An antibody Fv against the Listeria protein LMHCC_1569

A lone tryptophan marks the binding site on UPF0223 protein LMHCC_1569 from Listeria monocytogenes serotype 4a. It lies in a loop leading into a helix that offers hydrophobic side chains and several glutamates. All structures here are predicted, and every binding outcome is inferred from them rather than measured.

Target sequence: MEYSYPLNPDWTTEEMTIVVQFLEAIERAYEKGIDTQELKDKYRAFKHVVPAKGEEKRIGIDFEKASGYSAYKVMQLVKNATTSKIKMQP

Starting Fv: VH: QVQLVQSGAEVKKPGASVKVSCKGSGYFSKHLAIHWVRQAPGQRLEWIGEIPLSDGKTKYNQKFKGRVTLTVDISASTAYMELSSLRSEDTAVYYCARSFPDLFFRRRFTIWGQGTLVTVSS VL: DVVMTQSPLSLPVTPGEPASISCRSSQSLRVGKNLNALNWYLQKPGQSPQLLIYGAFIRKSGVPDRFSGSGSGTDFTLKISRVEAEDVGVYYCMQSLQTPYTFGQGTKVEIK

Predicted starting complex, target first:
């Protein structure tokens, strides 16, 4: 059953929403694409909640194990983006 | 981009079986699960079961156990629901829906098929 | 099975006015400190359901911020701060805590 929690139990509902919405943005990048600026904005909000690089990495790895979606690879594409839309290849 | 396209409407007699297909396009990963949900005319949505694409270990609403079989063909990106021993009360629109892995994700129905009307009448 | 009860079942609204829908479960849907296994779906006329809110309060991407979810345990609320014509349809809450996953009766929102 179970499985659910790459989430920090100390996050407020607002902080949790920000983190989960960033992960949803990663899903969109793989599935149908996402506006580059929207993804940047979501990442910025996420970094405000998860400033520590180690925690960001752990969340990304746990999410990839569960979903197959790599937040790291998506953000690398954003770093090099020349287009208004980010769309990952499977 | 990700879509679930279901097979067309079916008319069946009581006692028959129906098999509804749900073909995925776009990203159809082993990390997902396909759920089946039905809606009889004027009634609420009713969950039938789920099949994870990773291991195929189905879960069924006990109400349908023994009459429903969920399967998936990964190579064809298609899930199937077969319901046997049909009754008039099985008349409903049958939906397939995709869930994500958990963080709530397996239980979020984020993409739905267009629905398949199954009519059971004598 | 976990019984989900919505109220009201019919909600005629004037465009631009707020709307509020209640959903109550027969047992707690809490999973963690701030997590509840409660989702909200909208089924517009002639369409498949679409996810609006998950985890009781998280808006799915693309859902306007006039929609908000709240509540915990057994009592949950969906609010629409200013109803628009495109918001008509039937709203369902769904619990995802345990199988069989179950839906509320639906709340039909329509323009009066």
């Amino acid at each position: 059953m179970e499985y659910s929690y790459p989430l920090n139990p100390d996050w407020t509902t607002e902080e949790m929403t920000i983190v989960v919405q960033f992960l949803e943005a990663i899903e969109r990048a793989y599935e149908k694409g996402i506006d580059t600026q929207e993804l940047k904005d979501k990442y910025r909000a996420f970094k405000h909640v998860v400033p520590a690089k180690g925690e960001e990495k752990r969340i990304g790895i746990d999410f990839e194990k569960a979903s197959g979606y790599s937040a790291y690879k998506v953000m690398q594409l954003v770093k090099n983006a020349t287009t208004s839309k980010i769309k990952m290849q499977p | 981009q990700v879509q679930l396209v279901q097979s067309g409407a079916e008319v069946k007699k009581p006692g028959a079986s129906v098999k509804v297909s749900c073909k995925g396009s776009g990203y159809f990963s082993k990390h997902l699960a396909i759920h089946w949900v039905r809606q009889a005319p004027g009634q609420r949505l009713e969950w039938i079961g789920e099949i994870p694409l990773s291991d195929g270990k189905t879960k069924y609403n006990q109400k349908f156990k023994g009459r429903v079989t969920l399967t998936v063909d990964i190579s064809a990106s298609t899930a199937y629901m077969e319901l046997s021993s049909l009754r008039s009360e099985d008349t409903a629109v049958y939906y397939c829906a995709r869930s994500f892995p958990d963080l709530f994700f397996r239980r979020r129905f984020t993409i739905w098929g267009q629905g398949t009307l199954v009519t059971v009448s004598s | 099975d976990v019984v989900m009860t919505q109220s009201p079942l019919s909600l005629p609204v004037t465009p631009g006015e707020p709307a509020s829908i209640s959903c109550r479960s027969s047992q707690s849907l809490r999973v963690g400190k701030n997590l509840n296994a409660l989702n909200w779906y909208l089924q517009k006329p002639g369409q498949s359901p679409q996810l609006l809110i998950y985890g009781a309060f998280i808006r799915k991407s693309g859902v306007p911020d006039r929609f908000s979810g709240s509540g915990s345990g057994t009592d949950f609320t969906l609010k629409i701060s200013r109803v628009e014509a495109e918001d008509v349809g039937v709203y369902y809450c769904m619990q995802s805590l345990q199988t069989p996953y179950t839906f509320g009766q639906g709340t039909k929102v329509e323009i009066k």

Binder residues carry the label VH or VL, and unlabelled residues belong to the target. Numbering is sequential along each chain. In the starting model, VL Asn34 hydrogen-bonds to the Trp11 backbone, and CDR-L2 follows the helix from Thr13 to Arg28. VH Arg108 and VH Arg98 pair with Glu27 and Glu31, while CDR-H1 covers Ala66 through Tyr69. Each variant is built on the best design so far, called the incumbent.

Variant 1. VH Pro101Ser replaces a CDR-H3 proline that rests against Ala66 and Ser67. The predicted effect on affinity is detrimental, and the starting design stays. The serine finds no lasting partner, the pose shifts, and VH Tyr27 leaves Tyr69 and Pro90. A polar side chain may suit this spot poorly, or serine may alter the shape of the loop.

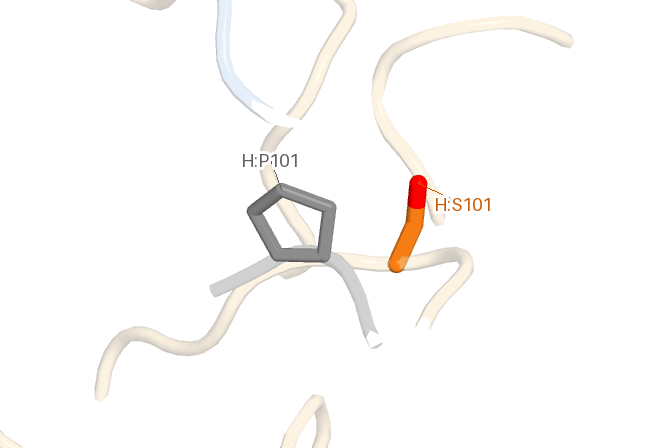
VH Pro101Ser, with the old binder laid onto the new pose and no target residue near enough to draw; close-ups show old side chains gray, new ones orange and target residues blue. Dashes in these pictures mark polar contacts in a single prediction; some don't hold up in repeat predictions, and the text doesn't count them.

Variant 2. VL Lys60Asn changes a CDR-L2 lysine that only grazes Glu24. The prediction flags it as probably neutral for affinity, and it is not kept. Asparagine is just as marginal against Glu24, which suggests that the lysine's charge contributes little despite the nearby acid.

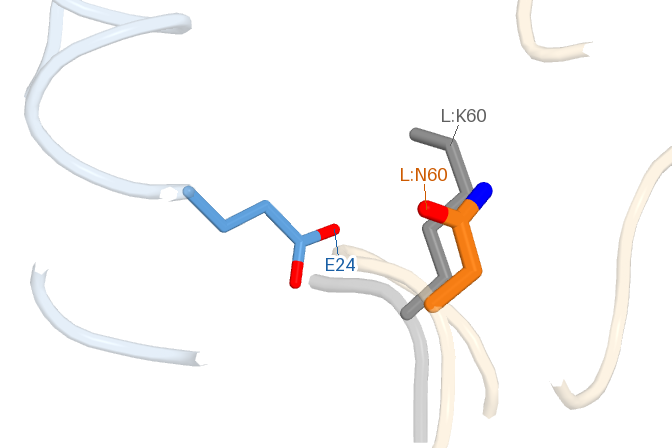
VL Lys60Asn beside Glu24.

Variant 3. VH Asp102Lys + VH Arg107Lys + VL Asn34Gly alters two CDR-H3 residues that brush Ser4 and Glu2, respectively, and the CDR-L1 asparagine that bonds to the Trp11 backbone and touches Thr13. The expected effect is weaker binding, so the incumbent stands. The pose shifts: VH Lys102 reaches Ser4 and Ala66, VH Lys107 holds no contact, and VL Gly34 loses the Trp11 bond. That loss is a plausible cause, though the replacements are not separated.

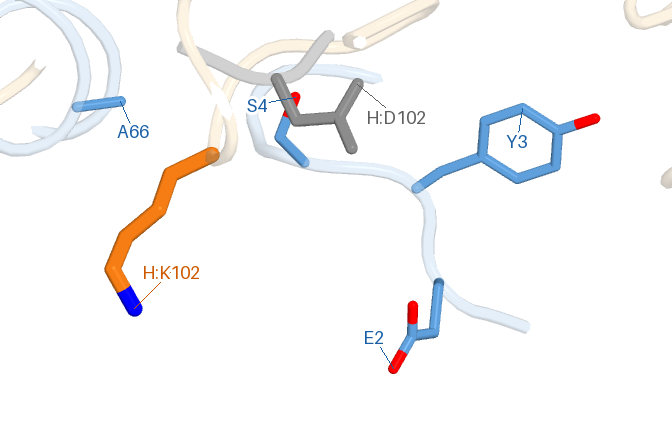
VH Asp102Lys with Glu2, Tyr3, Ser4 and Ala66.

Variant 4. VL Lys60Phe returns to the lysine at the fringe of Glu24. The Fv carrying it is predicted to outperform the incumbent and takes its place. The ring lies against Glu24, with no contact changes elsewhere. A broad nonpolar face probably covers the glutamate's methylene groups better than lysine or asparagine does.

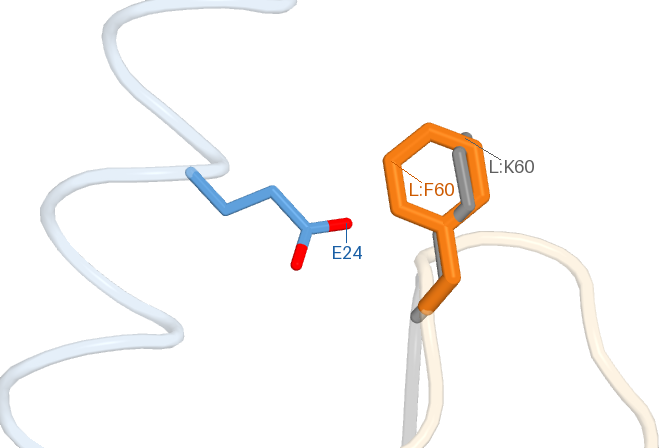
VL Lys60Phe beside Glu24.

Variant 5. VH Phe104Leu + VH Arg106Phe + VL Ser96Ala edits CDR-H3 and CDR-L3. In the incumbent, VH Phe104 contacts Pro6, Leu7, Val19, Val20 and Leu23, VH Arg106 bonds to the Glu2 backbone and touches Tyr3, and VL Ser96 has no stable partner. Relative to that design, this is a better predicted binder, and all three replacements carry forward. Yet VH Leu104 only skims Ser4 and Tyr5, and the other two new residues do not engage the target. The contacts do not explain the gain.

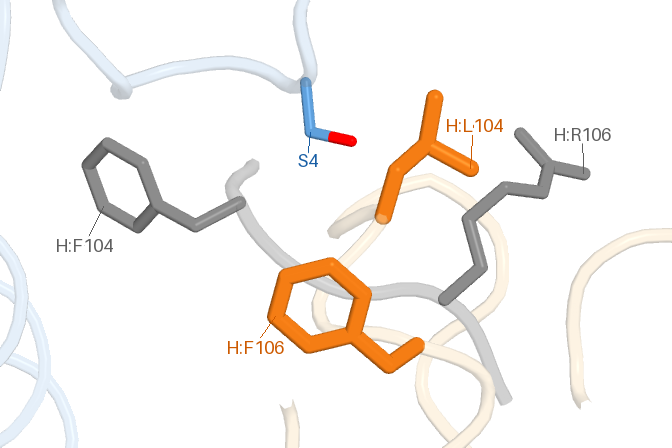
VH Phe104Leu + VH Arg106Phe near Ser4, with the old binder laid onto the new pose.

Variant 6. VH Asp102Lys + VH Leu103Lys + VL Phe60Ala replaces residues lying against Ala66, Phe63 and Glu24, respectively. The computed effect on affinity is unfavorable, and the set is dropped. VH Lys102 is only loosely near Glu2 and Ala66, VH Lys103 meets Ala66 instead of Phe63, and VL Ala60 hardly reaches Glu24. Reduced nonpolar packing may be responsible, but this variant cannot apportion the loss.

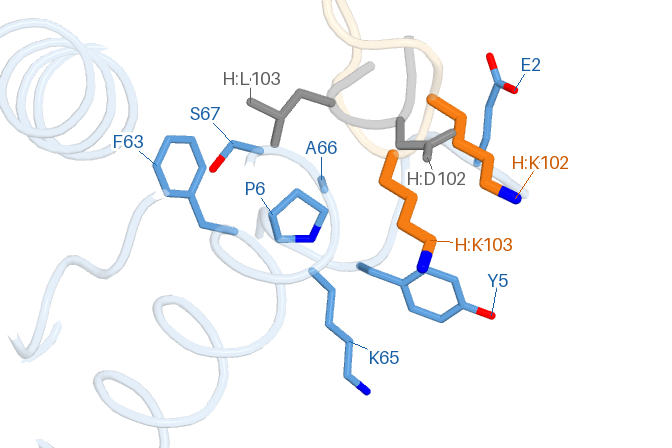
VH Asp102Lys + VH Leu103Lys amid target residues including Glu2, Phe63 and Ala66.

Variant 7. VH Tyr27Glu + VL Asn34Ile replaces the CDR-H1 tyrosine that bonds to the Ser67 backbone and leans on Tyr69, along with the asparagine at Trp11 and Thr13. The prediction flags a large affinity loss, and neither is kept. The complex cannot be placed reliably, so new contacts are unknown. Removing hydrogen-bond donors from two separate parts of the interface may leave the Fv poorly anchored.

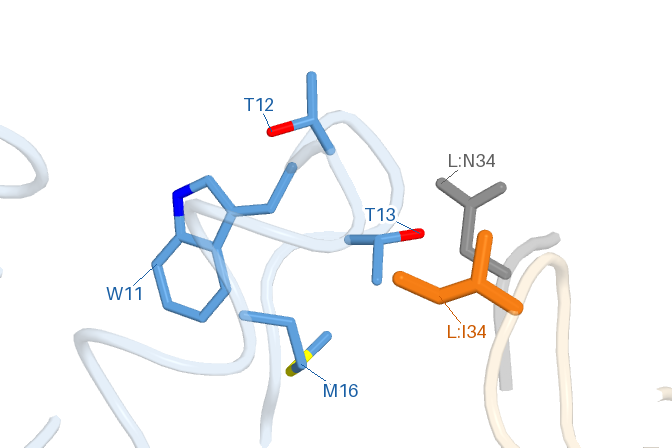
VL Asn34Ile with Trp11, Thr12, Thr13 and Met16.

Variant 8. VH Leu104His + VL Arg59Asn + VL Ser61Gln changes the leucine skimming Ser4 and Tyr5, plus two CDR-L2 residues whose backbones bond to Gln21 and Glu24. VL Ser61 also touches and hydrogen-bonds to Arg28. Binding is expected to be neither stronger nor weaker, and the incumbent remains. VH His104 meets Glu2, and VL Gln61 lies against Glu24 and Arg28. The CDR-L2 backbone bonds survive, which may explain the tolerance, since they need no particular side chain.

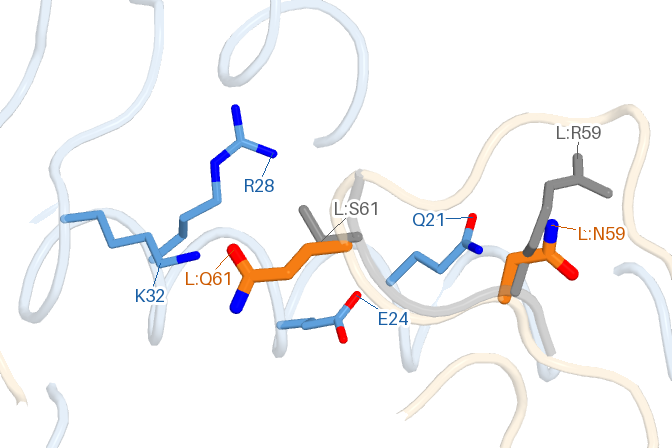
VL Arg59Asn + VL Ser61Gln with Gln21, Glu24, Arg28 and Lys32.

Variant 9. VH Ser29Asn + VH Leu104Thr + VL Lys33Phe alters an unengaged CDR-H1 serine, the same leucine, and a CDR-L1 lysine at the edge of Pro9 and Asp10. This Fv is predicted to underperform the incumbent and is set aside. VH Asn29 brushes Ser67 and Tyr69, VH Thr104 bonds to the Tyr3 backbone, and VL Phe33 covers Pro9 and Asp10. Losses elsewhere, including the bonds from VH Tyr27 to Ser67 and VL Ser61 to Arg28, may outweigh these additions.

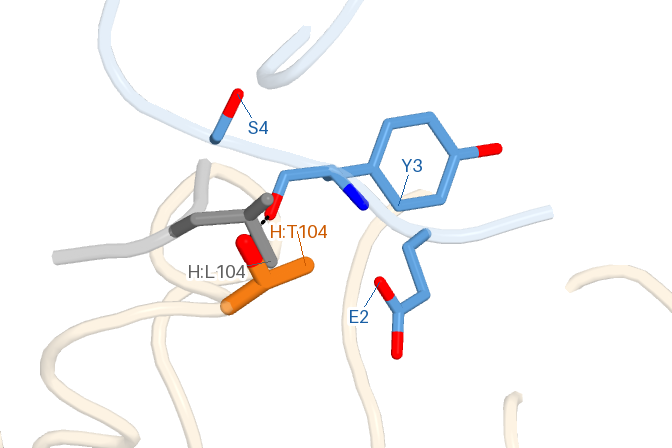
VH Leu104Thr with Glu2, Tyr3 and Ser4.

Variant 10. VH Arg108His replaces the CDR-H3 arginine that forms a salt bridge with Glu27. Relative to the incumbent, it makes a far poorer predicted binder and is rejected. Histidine holds no target contact, and a new bridge from VH Arg98 to Glu27 does not compensate. Being shorter and mostly uncharged, histidine probably lacks both the reach and the charge suited to this acidic patch.

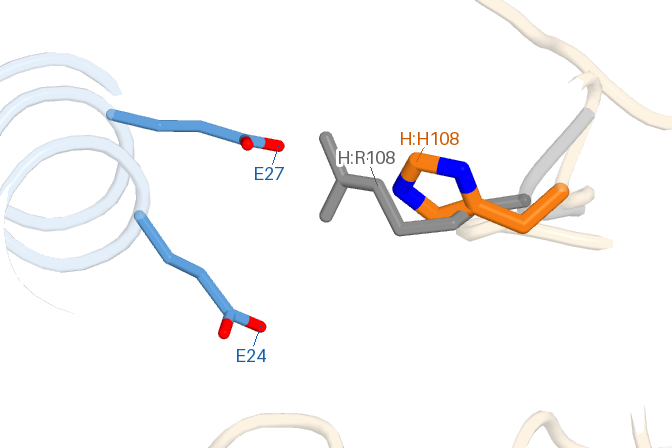
VH Arg108His with Glu24 and Glu27.

Variant 11. VH Leu103Lys + VL Gly32Met changes the leucine against Phe63 and a CDR-L1 glycine with no regular partner. The predicted effect on affinity is slightly beneficial, and both enter the incumbent. VH Lys103 contacts Glu2, VL Met32 settles against Leu7 and Pro9, and VH Tyr27 loses its bond to Ser67. Methionine's flexible nonpolar chain plausibly suits that loop surface, though either replacement could contribute.

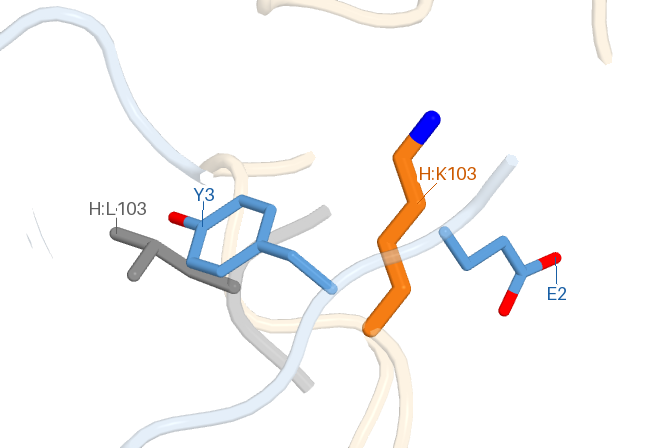
VH Leu103Lys near Glu2 and Tyr3, with the old binder laid onto the new pose.

Variant 12. VL Phe60Ala, now alone, replaces the ring lying against Glu24. The prediction flags a slight affinity loss, so phenylalanine stays. Alanine scarcely reaches Glu24, and VL Met32 slips off Pro9. Together with variants 2 and 4, this suggests a modest benefit from covering the glutamate with a ring.

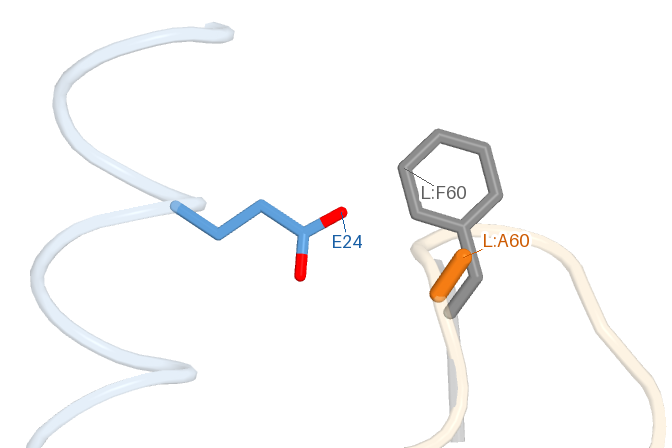
VL Phe60Ala beside Glu24.

Variant 13. VH Lys103Leu restores leucine where lysine touches Glu2. The expected effect is essentially unchanged binding, and lysine is retained. Leucine contacts Pro6, Phe63 and Ala66, while VH Phe100 leaves Glu27. The position seems to accept either residue, which points tentatively to VL Met32 as the source of the small gain in variant 11.

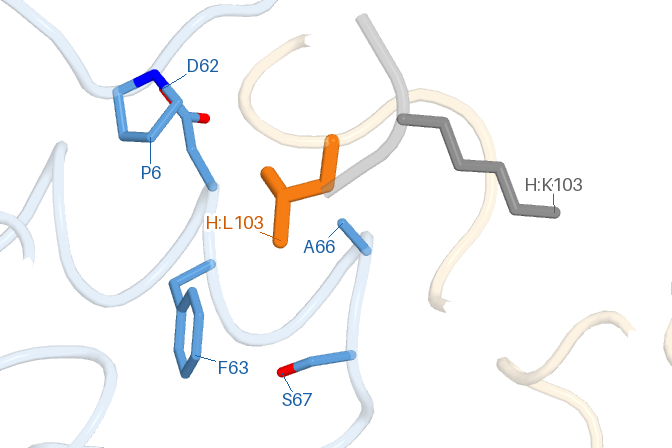
VH Lys103Leu near Pro6, Phe63 and Ala66, with the old binder laid onto the new pose.

Variant 14. VH Pro101Ala + VL Arg30Gln replaces the proline, now resting against Ser67, and a CDR-L1 arginine without a stable contact. The resulting Fv is predicted to outperform the incumbent and succeeds it. Neither new residue engages the target, but VH Asp102 gains Ala66 and VL Leu35 gains Leu7, so the benefit may come indirectly from the loops resettling. Neither replacement is isolated. Because alanine also gives up the proline's contact, that loss alone is unlikely to explain variant 1.

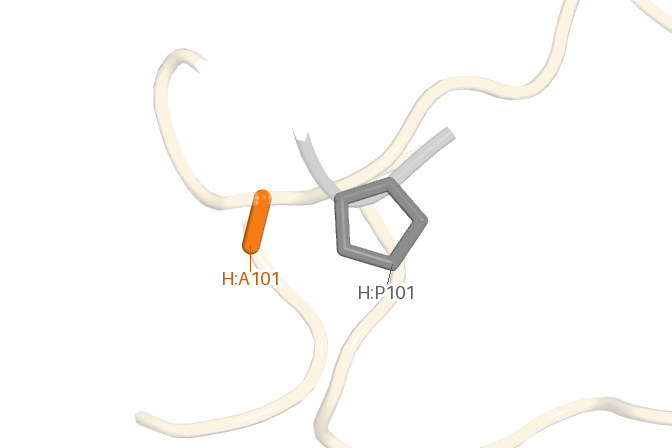
VH Pro101Ala, with the old binder laid onto the new pose and no target residue near enough to draw.

Variant 15. VH Arg108Asp + VL Tyr54Lys changes the arginine now bridging Glu24 and Glu27, and a framework tyrosine that touches Val20 and hydrogen-bonds to Glu24. Against the incumbent, the pair makes a poorer predicted binder and is discarded. VL Lys54 forms a salt bridge with Glu24 but leaves Val20. VH Asp108 has no partner, and VH Arg98 and VH Phe100 both lose Glu27. Repulsion between the aspartate and the glutamates is a likely contributor.

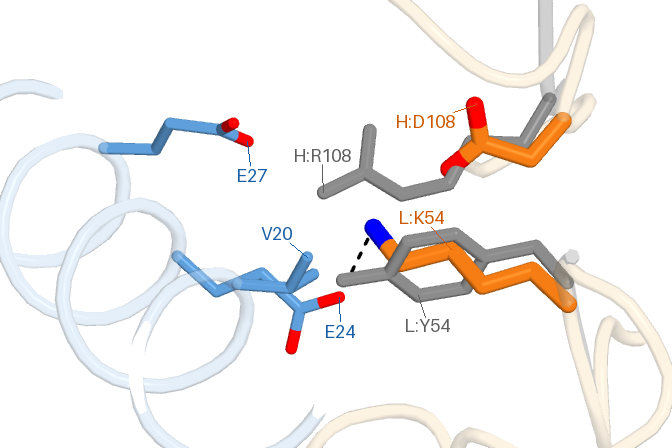
VH Arg108Asp + VL Tyr54Lys with Val20, Glu24 and Glu27.

Variant 16. VH Asp102Phe + VL Asn34Tyr replaces the aspartate against Ala66 and the asparagine that bonds to Trp11 while touching Thr13 and Met16. The modelled effect on affinity is strongly detrimental, and the incumbent holds. VH Phe102 lies against Tyr3 and pairs with its backbone. VL Tyr34 spreads over Trp11, Thr12 and Thr13 without the hydrogen bond, while VH Leu104 loses Phe63 and VH Phe105 loses Val20. The bulky rings may be displacing better interactions.

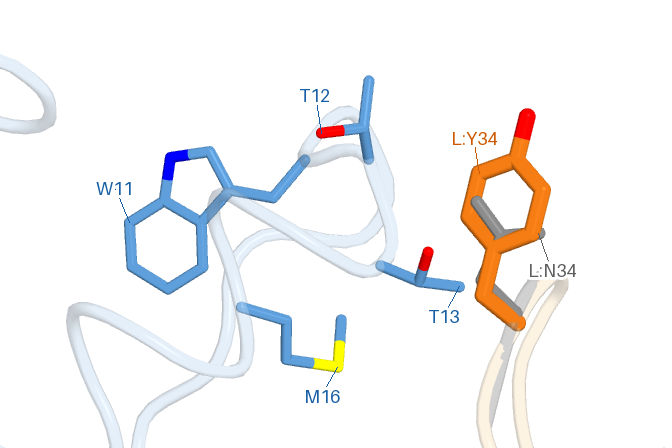
VL Asn34Tyr with Trp11, Thr12, Thr13 and Met16.

The best design overall is variant 14, which has a confidently modelled interface and is predicted to bind far better than the start. It carries VH Pro101Ala + VH Leu103Lys + VH Phe104Leu + VH Arg106Phe + VL Arg30Gln + VL Gly32Met + VL Lys60Phe + VL Ser96Ala.

Final Fv: VH: QVQLVQSGAEVKKPGASVKVSCKGSGYFSKHLAIHWVRQAPGQRLEWIGEIPLSDGKTKYNQKFKGRVTLTVDISASTAYMELSSLRSEDTAVYYCARSFADKLFFRRFTIWGQGTLVTVSS VL: DVVMTQSPLSLPVTPGEPASISCRSSQSLQVMKNLNALNWYLQKPGQSPQLLIYGAFIRFSGVPDRFSGSGSGTDFTLKISRVEAEDVGVYYCMQALQTPYTFGQGTKVEIK

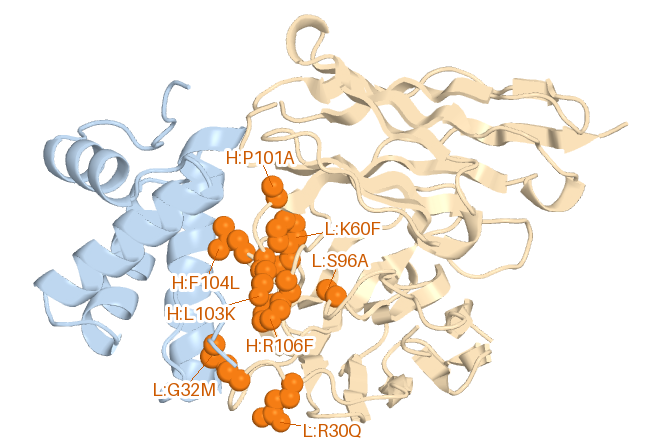
The final complex, with the target pale blue, the binder pale orange and side chains that differ from the start as orange spheres.

Along the target's acidic helix, the predictions favor long, positively charged side chains: VH Arg108 for Glu24 and Glu27, supported by the unvaried VH Arg98 for Glu27 and Glu31. At VL 60 they prefer an aromatic ring against Glu24. At the tryptophan loop they favor a compact hydrogen-bond donor, VL Asn34, although every replacement there comes with other changes.

Nonpolar contacts fill out the final model. VL Met32 and VL Leu35 cover Leu7, VL Tyr54 and VH Phe105 meet Val20, VH Leu104 and VH Phe105 meet Phe63, and VH Tyr27 and VH Phe100 lie against Tyr69. VH 103, VL 59 and VL 61 appear to allow some variety.

The predictions argue against histidine at VH 108, serine at VH 101 and, mildly, alanine at VL 60. With less certainty, they disfavor an acid at VH 108 or VH 27, lysine or phenylalanine at VH 102, and giving up the Trp11 backbone bond for extra contact surface.